# Tuning a nanobody against a Clostridium LAGLIDADG protein

The target is a homing endonuclease LAGLIDADG domain-containing protein from Clostridium.

Target sequence: MTETEKAYIAGIIDGEGSIMLQKFHSNEHPSPCISIASTTLELLTWIKIVVGNGIIKKKKNYNIEKHSDCYSYILKHDNAIDLLKQIHPYLIIESKRNRAKLILDKYKILTPRNGIYTPELLESKFEFYQEFMTLK

Starting nanobody, numbered sequentially rather than by an antibody scheme: QLQLQESGPGLVKPSETLSLTCTVSGGPVISRLSILGWIRQPPGKGLEWIGHINYRGRTKYNPSLENRVTISVDTSKNQFSLKLSSVTAADTAVYYCARFSADGGFNEHRGQGTLVTVSS

The predicted pose of the binder on its target:
């Protein structure tokens, strides 16, 4: 991504995006997730192409009389972390910037790739989740 | 399968101590790779962390509650407990116990929750 693309995507995430820790399976710890909701499929399609990853899901439309379909761009796990690394310098909203920084600073070092935890690591990861939940 | 169940009085008078027990079945209440915790949800509000205890008995509590909270473990009964002293109506909530562990995979187990009402 170019610097202008990074800044543009950061602006979209500031306005319409969410930076989250989400549990994708019942037996997994929560992991990084970025979502962007839009009625403009063209915007989300461009984001997917430029980022090179992620999925677009159509949201259910209960009011068919007056409105466009709504969509979400969703980026998960390491792909979310990689995007946050690129856009973090351009985020303006303090809660989102702080959430991105906390993930970038701590998530990977608290998440062993072999899944093997020490007691100290497990407690540190639990405290990381509690800290993340305070950043709204 | 490891399961957690909250128990205790559903009604507590103001100024008294709220006391809840979480019974763990299907495995040990605590191990070297586990954290036990208590969470609550006041009516119309989000989840609030109360505190947790590790395998060495070290506790950490939410600073807003820390002077009133005690979390302890009874391994002989396979239980852990919450005591919250000097309760007021603001302590009315659904209370959940939780076990967060990395024993044999990464797991979080949470009880169904129990409503505790603080009222005269």
């Amino acid at each position: 991504m170019t610097e202008t693309e990074k800044a543009y995507i950061a602006g979209i995430i500031d306005g319409e995006g969410s930076i989250m820790l989400q549990k994708f399976h019942s037996n997994e710890h929560p992991s990084p997730c970025i979502s962007i909701a839009s009625t403009t499929l063209e915007l989300l399609t461009w984001i997917k192409i430029v980022v090179g990853n992620g999925i677009i899901k159509k949201k259910k439309n209960y009011n068919i009389e007056k409105h466009s379909d709504c969509y979400s761009y969703i980026l998960k796990h390491d792909n979310a972390i990689d995007l946050l690394k690129q856009i973090h310098p351009y985020l303006i909203i303090e809660s989102k910037r702080n959430r991105a920084k906390l993930i970038l600073d701590k998530y990977k070092i608290l998440t062993p790739r072999n899944g093997i935890y020490t007691p100290e690591l497990l407690e540190s990861k639990f405290e990381f989740y509690q800290e993340f939940m305070t950043l709204k | 399968q490891l399961q957690l169940q909250e128990s205790g009085p559903g009604l507590v008078k103001p100024s008294e101590t709220l006391s809840l027990t979480c019974t763990v079945s299907g495995g040990p209440v605590i191990s070297r790779l586990s954290i036990l915790g208590w969470i609550r949800q006041p009516p119309g509000k989000g989840l609030e962390w109360i505190g947790h205890i590790n395998y060495r008995g070290r506790t950490k509590y939410n600073p807003s509650l820390e002077n009133r909270v005690t979390i302890s473990v009874d391994t002989s009964k396979n239980q852990f407990s919450l005591k919250l002293s000097s309760v007021t109506a603001a302590d009315t909530a659904v209370y959940y116990c939780a076990r967060f562990s990395a024993d044999g995979g990464f797991n979080e187990h949470r009880g169904q929750g129990t409503l505790v009402t603080v009222s005269s």

Nothing here is measured; every structure and every effect on binding is a computed prediction.

## 1. S34R and F100V

Against the starting design, S34R with F100V likely ties on predicted binding. In the binder's CDR3 loop, Phe100 rests against target Leu122, Phe126 and Tyr129, while the smaller valine reaches only Phe126. Position 34 in CDR1 just grazes target Leu122 as either serine or arginine. Binder Arg58 also loses its salt bridge to target Glu123.

The contacts do not explain why these losses cost so little. The starting sequence remains the working design.

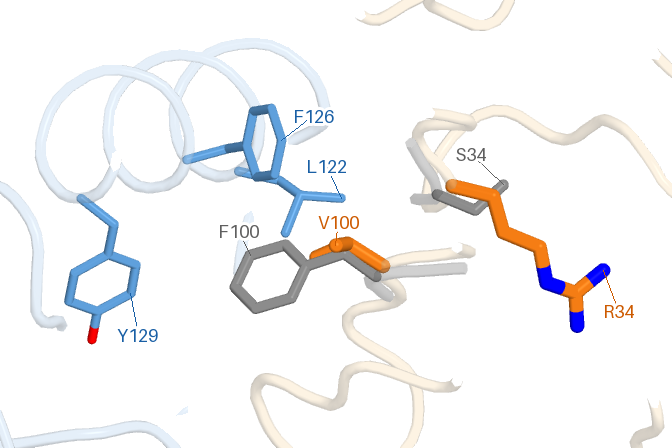
S34R and F100V near target Leu122, Phe126 and Tyr129, with old side chains in gray, new ones in orange and target residues in blue. Dashes in these pictures mark polar contacts in a single prediction; the text follows the consensus of the predictions, so the two can differ.

## 2. I35Y and Y55N

With I35Y and Y55N, predicted binding suffers. Binder Ile35 in CDR1 sits against target Leu122, Glu123 and Phe126, and Tyr55 in CDR2 leans on target Pro119. The variant cannot be placed reliably, so its contacts are unknown. Tyrosine may be too bulky at 35, and asparagine offers proline less surface than an aromatic ring does. Neither change is kept.

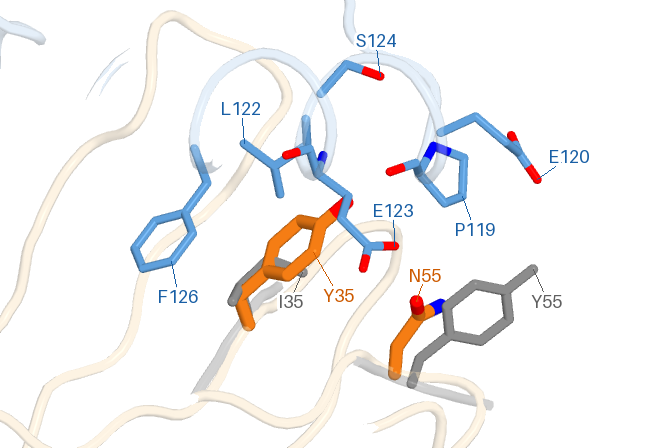
I35Y and Y55N laid onto the earlier design's pose, near target Pro119, Leu122, Glu123 and Phe126.

## 3. F106L and N107D

For F106L with N107D, the predicted binding verdict is strongly favorable. In CDR3, Leu106 keeps phenylalanine's contacts with target Glu28, His29 and Tyr117 and adds a backbone-to-backbone hydrogen bond with Glu28. Binder Asn107 only brushes target Asn27, whereas the negatively charged Asp107 forms a salt bridge with target Lys23.

Elsewhere, binder His52 gains a hydrogen bond to target Gln130, binder Ser101 gains a backbone hydrogen bond to target His29, and binder Phe100 reaches target Lys125. Less bulk and a complementary charge plausibly let CDR3 settle against the target loop, though this variant cannot divide the credit. Both changes enter the working design.

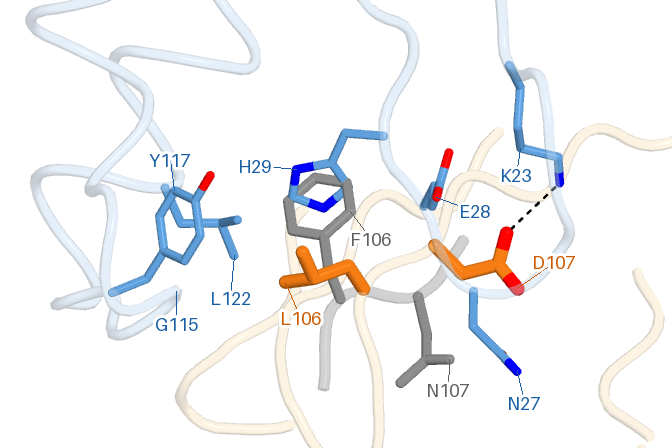
F106L and N107D with target Lys23, Asn27, Glu28, His29 and Tyr117.

## 4. L33P and S101I

The predicted affinity of the L33P and S101I variant sinks far below that of the working design. Binder Leu33 in CDR1 normally covers target Thr118 and Pro119, and Ser101 in CDR3 makes the backbone hydrogen bond to target His29. No dependable arrangement emerges for the variant. Proline restricts the backbone and isoleucine adds branched bulk, so either could distort its loop. Both are dropped.

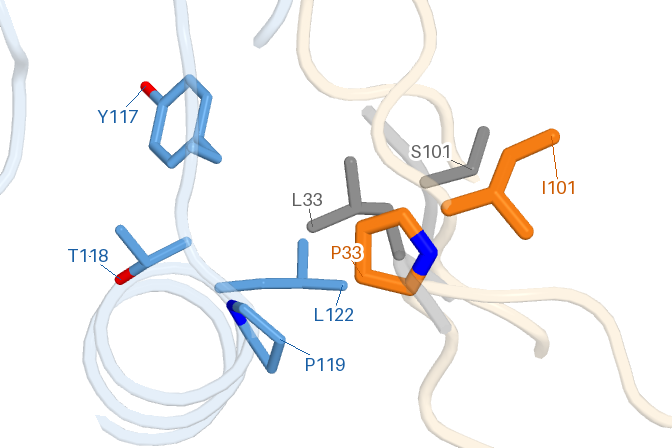
L33P and S101I beside target Tyr117, Thr118, Pro119 and Leu122.

## 5. G104R and L106F

Modeled affinity after G104R and L106F is sharply reduced. Binder position 104 makes no lasting target contact as glycine or arginine. Binder Phe106 still touches target His29 but trades Glu28 and Tyr117 for Leu122 and Tyr129, giving up the backbone hydrogen bond.

Binder Phe100 loses target His29 and Leu122, and framework Ile39 loses target Met133. The new ring may compete with Phe100 for space, although replacing a flexible glycine could also matter. The working design stands.

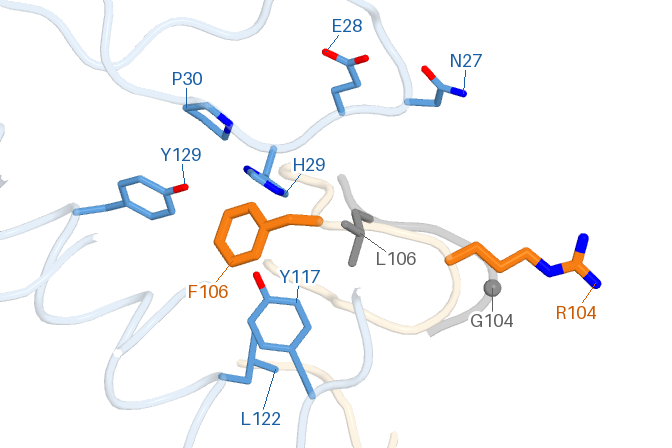
G104R and L106F with target Glu28, His29, Tyr117, Leu122 and Tyr129.

## 6. N54E

When N54E is modeled, the complex is destabilized. Asn54 in CDR2 hydrogen-bonds to target Glu123, while glutamate finds no stable partner. A likely reason is that it replaces a hydrogen-bond donor with a negative charge beside an acidic residue.

Binder Arg56 picks up target Pro119 and a salt bridge to Glu120, but binder Arg32, Leu33 and His52 lose their respective contacts with target Pro119, Thr118 and Gln130. Asn54 stays.

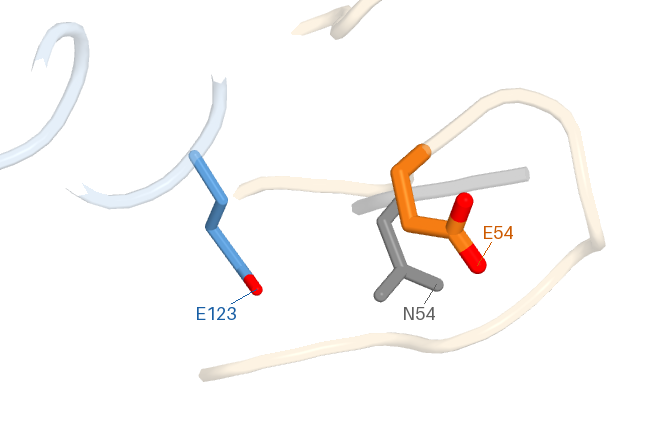
N54E beside target Glu123.

## 7. S101E and L106F

Against the working design, S101E with L106F likely loses on predicted binding, and by a wide margin. Binder Glu101 has no steady partner in place of the backbone bond to target His29. Binder Phe106 gives up the bond to target Glu28 and lies against His29, Pro30, Lys125, Phe126 and Tyr129.

The whole nanobody shifts, taking framework Ile39 and Leu47 off target Met133. The ring's broader contact apparently cannot make up for the lost anchoring, and neither change is kept.

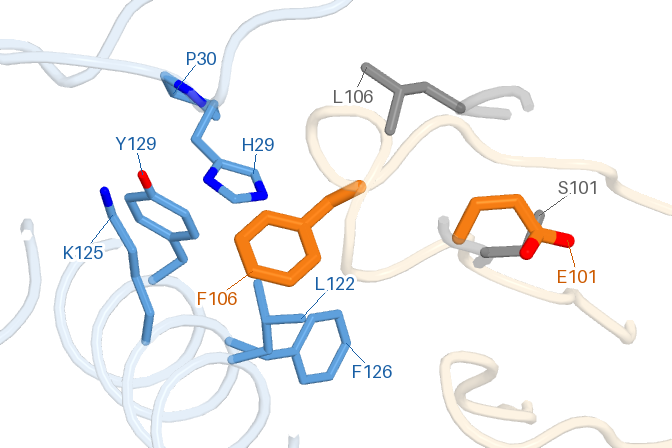
S101E and L106F, with the old binder laid onto the new pose, near target His29, Pro30, Lys125, Phe126 and Tyr129.

## 8. L33V and R58K

With L33V and R58K, predicted binding suffers badly. In the working design, binder Leu33 touches target Thr118 and Pro119, and Arg58 in CDR2 pairs with target Glu123. The variant's position is too uncertain to read contacts from. Both changes preserve chemical class but shorten the side chain, so reach and shape may matter here. Both are discarded.

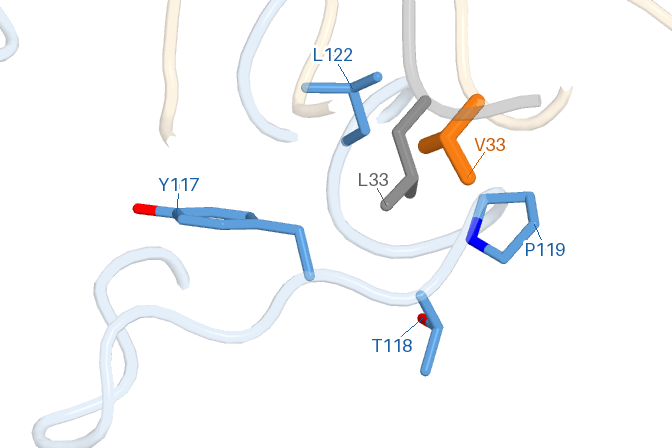
L33V with target Tyr117, Thr118, Pro119 and Leu122.

## 9. L106F

For L106F alone, the predicted binding verdict is strongly unfavorable. The ring retains target His29 and Tyr117 and adds Leu122 and Tyr129, but the backbone bond to Glu28 disappears. Binder Phe100 again loses target His29 and Leu122, and binder His52 loses target Gln130.

This variant isolates position 106: even with Asp107 present, phenylalanine is costly, probably because it keeps the two backbones from pairing. That could account for much of the loss in variants 5 and 7. The change is rejected.

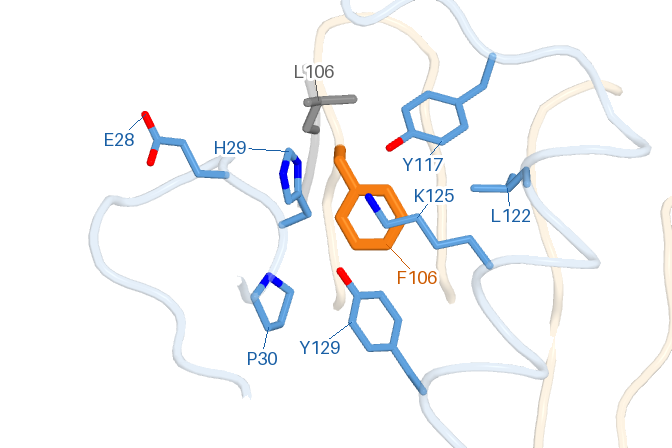
L106F among target Glu28, His29, Tyr117, Leu122 and Tyr129.

## 10. L33V and S101N

The L33V and S101N variant's computed affinity falls far below that of the working design. It yields no trustworthy placement, so the fate of binder Leu33's contacts with target Thr118 and Pro119, and of binder Ser101's bond to target His29, is unknown. Valine at 33 is shared with variant 8, which makes it a suspect, but neither variant tests it alone. The working design is unchanged.

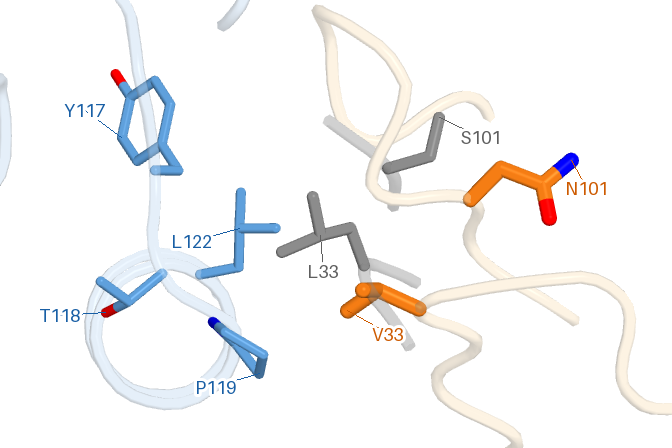
L33V and S101N near target Tyr117, Thr118, Pro119 and Leu122.

## 11. F100V and L106H

Predicted affinity after F100V and L106H is greatly reduced. Binder Phe100 spans target His29, Leu122, Lys125, Phe126 and Tyr129 in the working design, while binder Leu106 pairs with the backbone of target Glu28. The variant has no reliable bound structure.

Since F100V is part of a tie in variant 1, suspicion leans toward the histidine ring, though that tie comes from a different CDR3 sequence. Neither change carries forward.

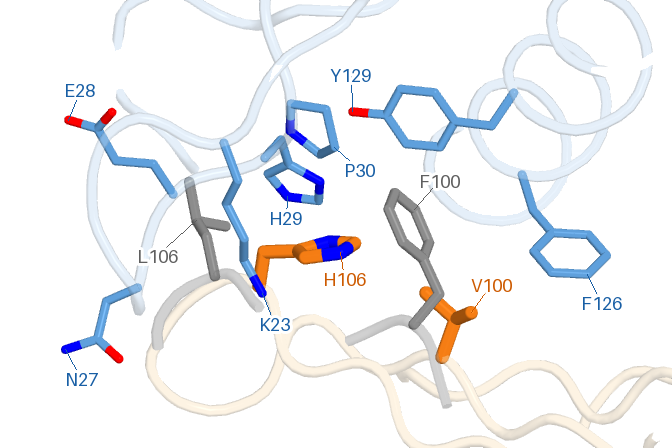
F100V and L106H with target Glu28, His29, Phe126 and Tyr129.

## 12. N54H and L106Y

When N54H and L106Y are modeled, the complex is severely destabilized. The changes affect two hydrogen-bonding sites, binder Asn54 with target Glu123 and binder Leu106 with target Glu28, and the new contacts cannot be assigned with confidence. Tyrosine plausibly shares phenylalanine's trouble fitting at 106, and histidine may not reproduce asparagine's geometry. Both are set aside.

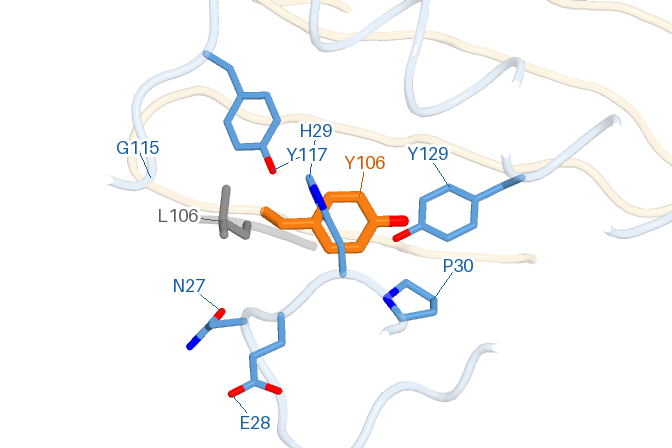
L106Y laid onto the earlier design's pose, near target Asn27, Glu28, His29, Tyr117 and Tyr129.

## 13. N54A

Against the working design, N54A likely loses on predicted binding. Alanine cannot make the side-chain hydrogen bond to target Glu123 and only skims that residue. Binder His52 also loses target Gln130, and binder Tyr55 loses target Pro119.

Alanine brings neither charge nor bulk, so together with N54E this suggests that asparagine's amide is useful in itself, perhaps by holding CDR2 in place. Asn54 is retained.

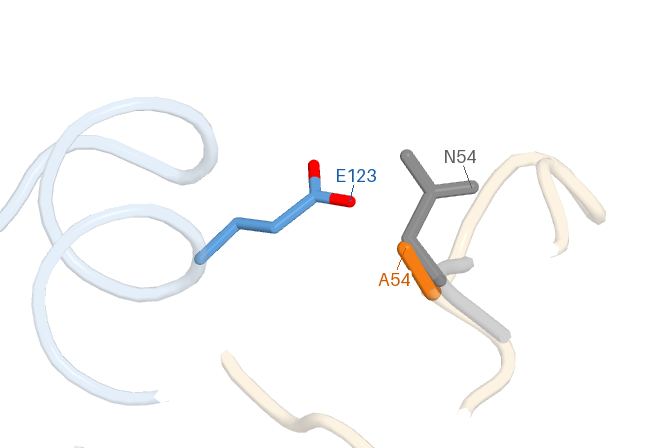
N54A beside target Glu123.

## 14. R32S

With R32S, predicted binding suffers heavily. Arg32 in CDR1 lies against target Pro119, which the short serine hardly reaches. Farther away, binder Phe100 and Ser101 both lose target His29 and binder His52 loses target Gln130, although binder Leu106 gains target Lys125.

The local contact alone does not explain so large a drop. Arginine's long side chain may help set the angle of the whole nanobody, and it stays in the working design.

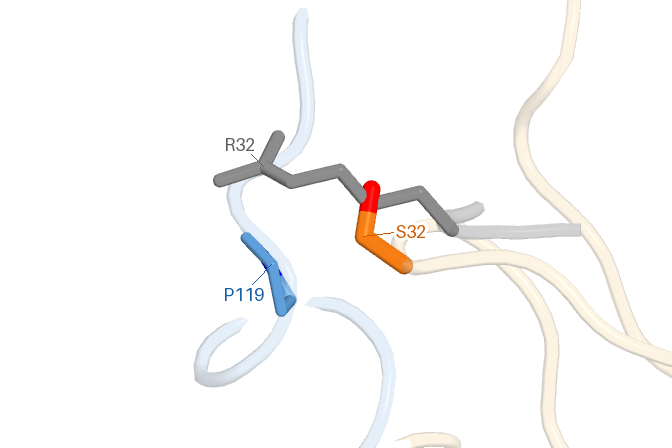
R32S beside target Pro119.

## 15. L33N and L106F

For L33N with L106F, the computed binding verdict is very unfavorable. No clear binding arrangement is found. Asparagine puts a polar group where binder Leu33 meets target Thr118 and Pro119, and phenylalanine endangers the backbone bond to target Glu28. Because L106F alone causes a large predicted loss, this variant says little about position 33. Neither change is adopted.

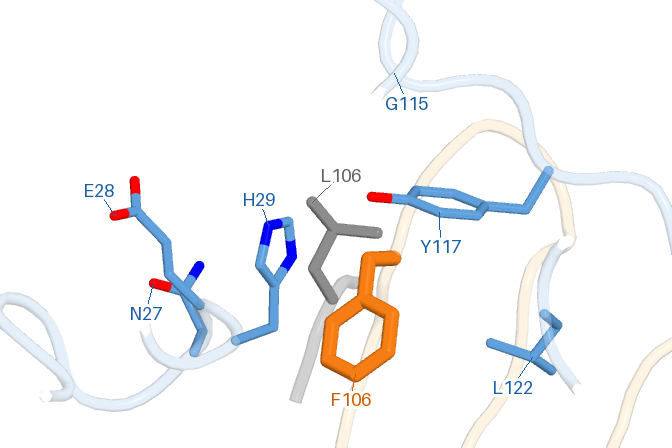
L106F with target Asn27, Glu28, His29, Tyr117 and Leu122.

## 16. R58K and F100M

The R58K and F100M variant's expected affinity drops below that of the working design. Binder Lys58 does not maintain arginine's salt bridge to target Glu123. Binder Met100 holds on to target Leu122, Phe126 and Tyr129 but lets go of His29 and Lys125.

New contacts appear, including binder Ala98 with target Phe126, while others vanish, including binder Arg32 with target Pro119. A flexible methionine may bridge the target's loop and helix less well than a ring, but either change could be responsible. Both are dropped.

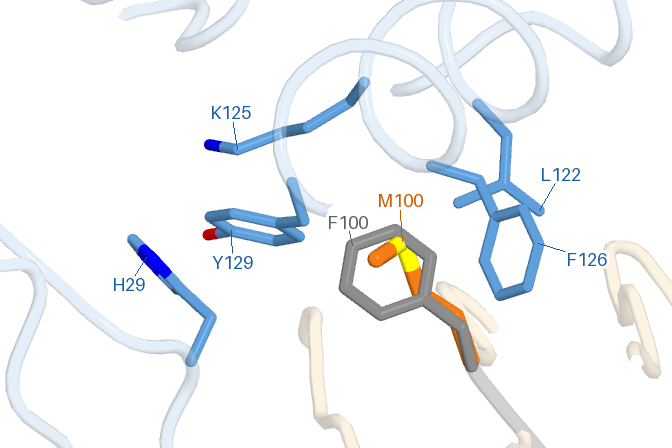
F100M among target His29, Leu122, Lys125, Phe126 and Tyr129.

## 17. L106A

Predicted affinity after L106A is improved. Alanine gives up leucine's contact with target Tyr117 but keeps Glu28 and His29, including the backbone bond to Glu28. Next door, binder Asp107 now rests against target Asn27, hydrogen-bonds to its backbone, and makes a backbone hydrogen bond to target His29.

A smaller side chain seems to let CDR3 draw closer to the target loop, exchanging some nonpolar contact for hydrogen bonds. L106A joins the working design.

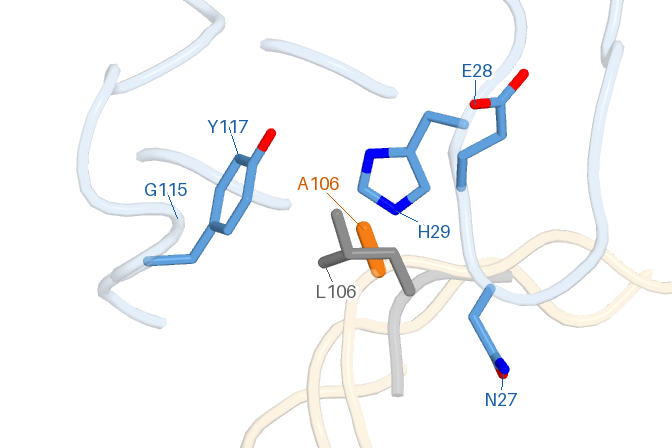
L106A with target Asn27, Glu28, His29 and Tyr117.

## The final design

The best design overall carries F106A and N107D relative to the start. It is predicted to bind far better than the starting nanobody, with moderate confidence in the modeled interface.

Final sequence: QLQLQESGPGLVKPSETLSLTCTVSGGPVISRLSILGWIRQPPGKGLEWIGHINYRGRTKYNPSLENRVTISVDTSKNQFSLKLSSVTAADTAVYYCARFSADGGADEHRGQGTLVTVSS

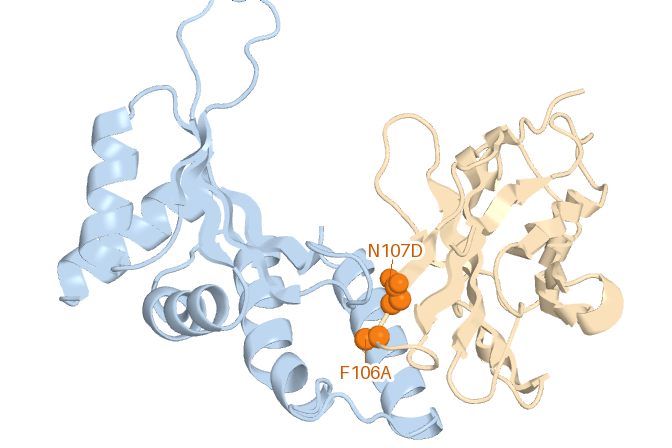
The whole final complex, with the target in pale blue, the binder in pale orange and the side chains changed by F106A and N107D as orange spheres.

## What this target wants from a binder

The predictions favor a CDR3 that lies close along the target loop from Lys23 to Pro30. At binder position 106, alanine does better than leucine, and leucine far better than phenylalanine, apparently because backbone pairing with target Glu28 matters more than side-chain surface. Aspartate at 107 complements target Lys23 and bonds with Asn27 and His29, although it is never tested alone. The small Ser101 adds its own backbone bond to target His29.

Along the target helix, the favored design combines nonpolar contact with well-placed polar groups. Binder Ile35 and Phe100 cover target Leu122 and Phe126, and framework Ile39 and Leu47 meet target Met133. Long or large side chains at binder Arg32, Leu33 and Tyr55 surround target Pro119. Binder His52 and Asn54 hydrogen-bond to target Glu123, and binder Lys60 pairs with target Glu127. Of these, Arg32 and Asn54 have direct support from single changes. Binder Arg58's salt bridge looks less essential, as it is absent from the final interface.

The predictions argue against a ring at binder position 106, a short serine at 32, and an acid or alanine at 54. Changes at 33 and 101 also fare poorly, but always in pairs, so their individual costs remain uncertain.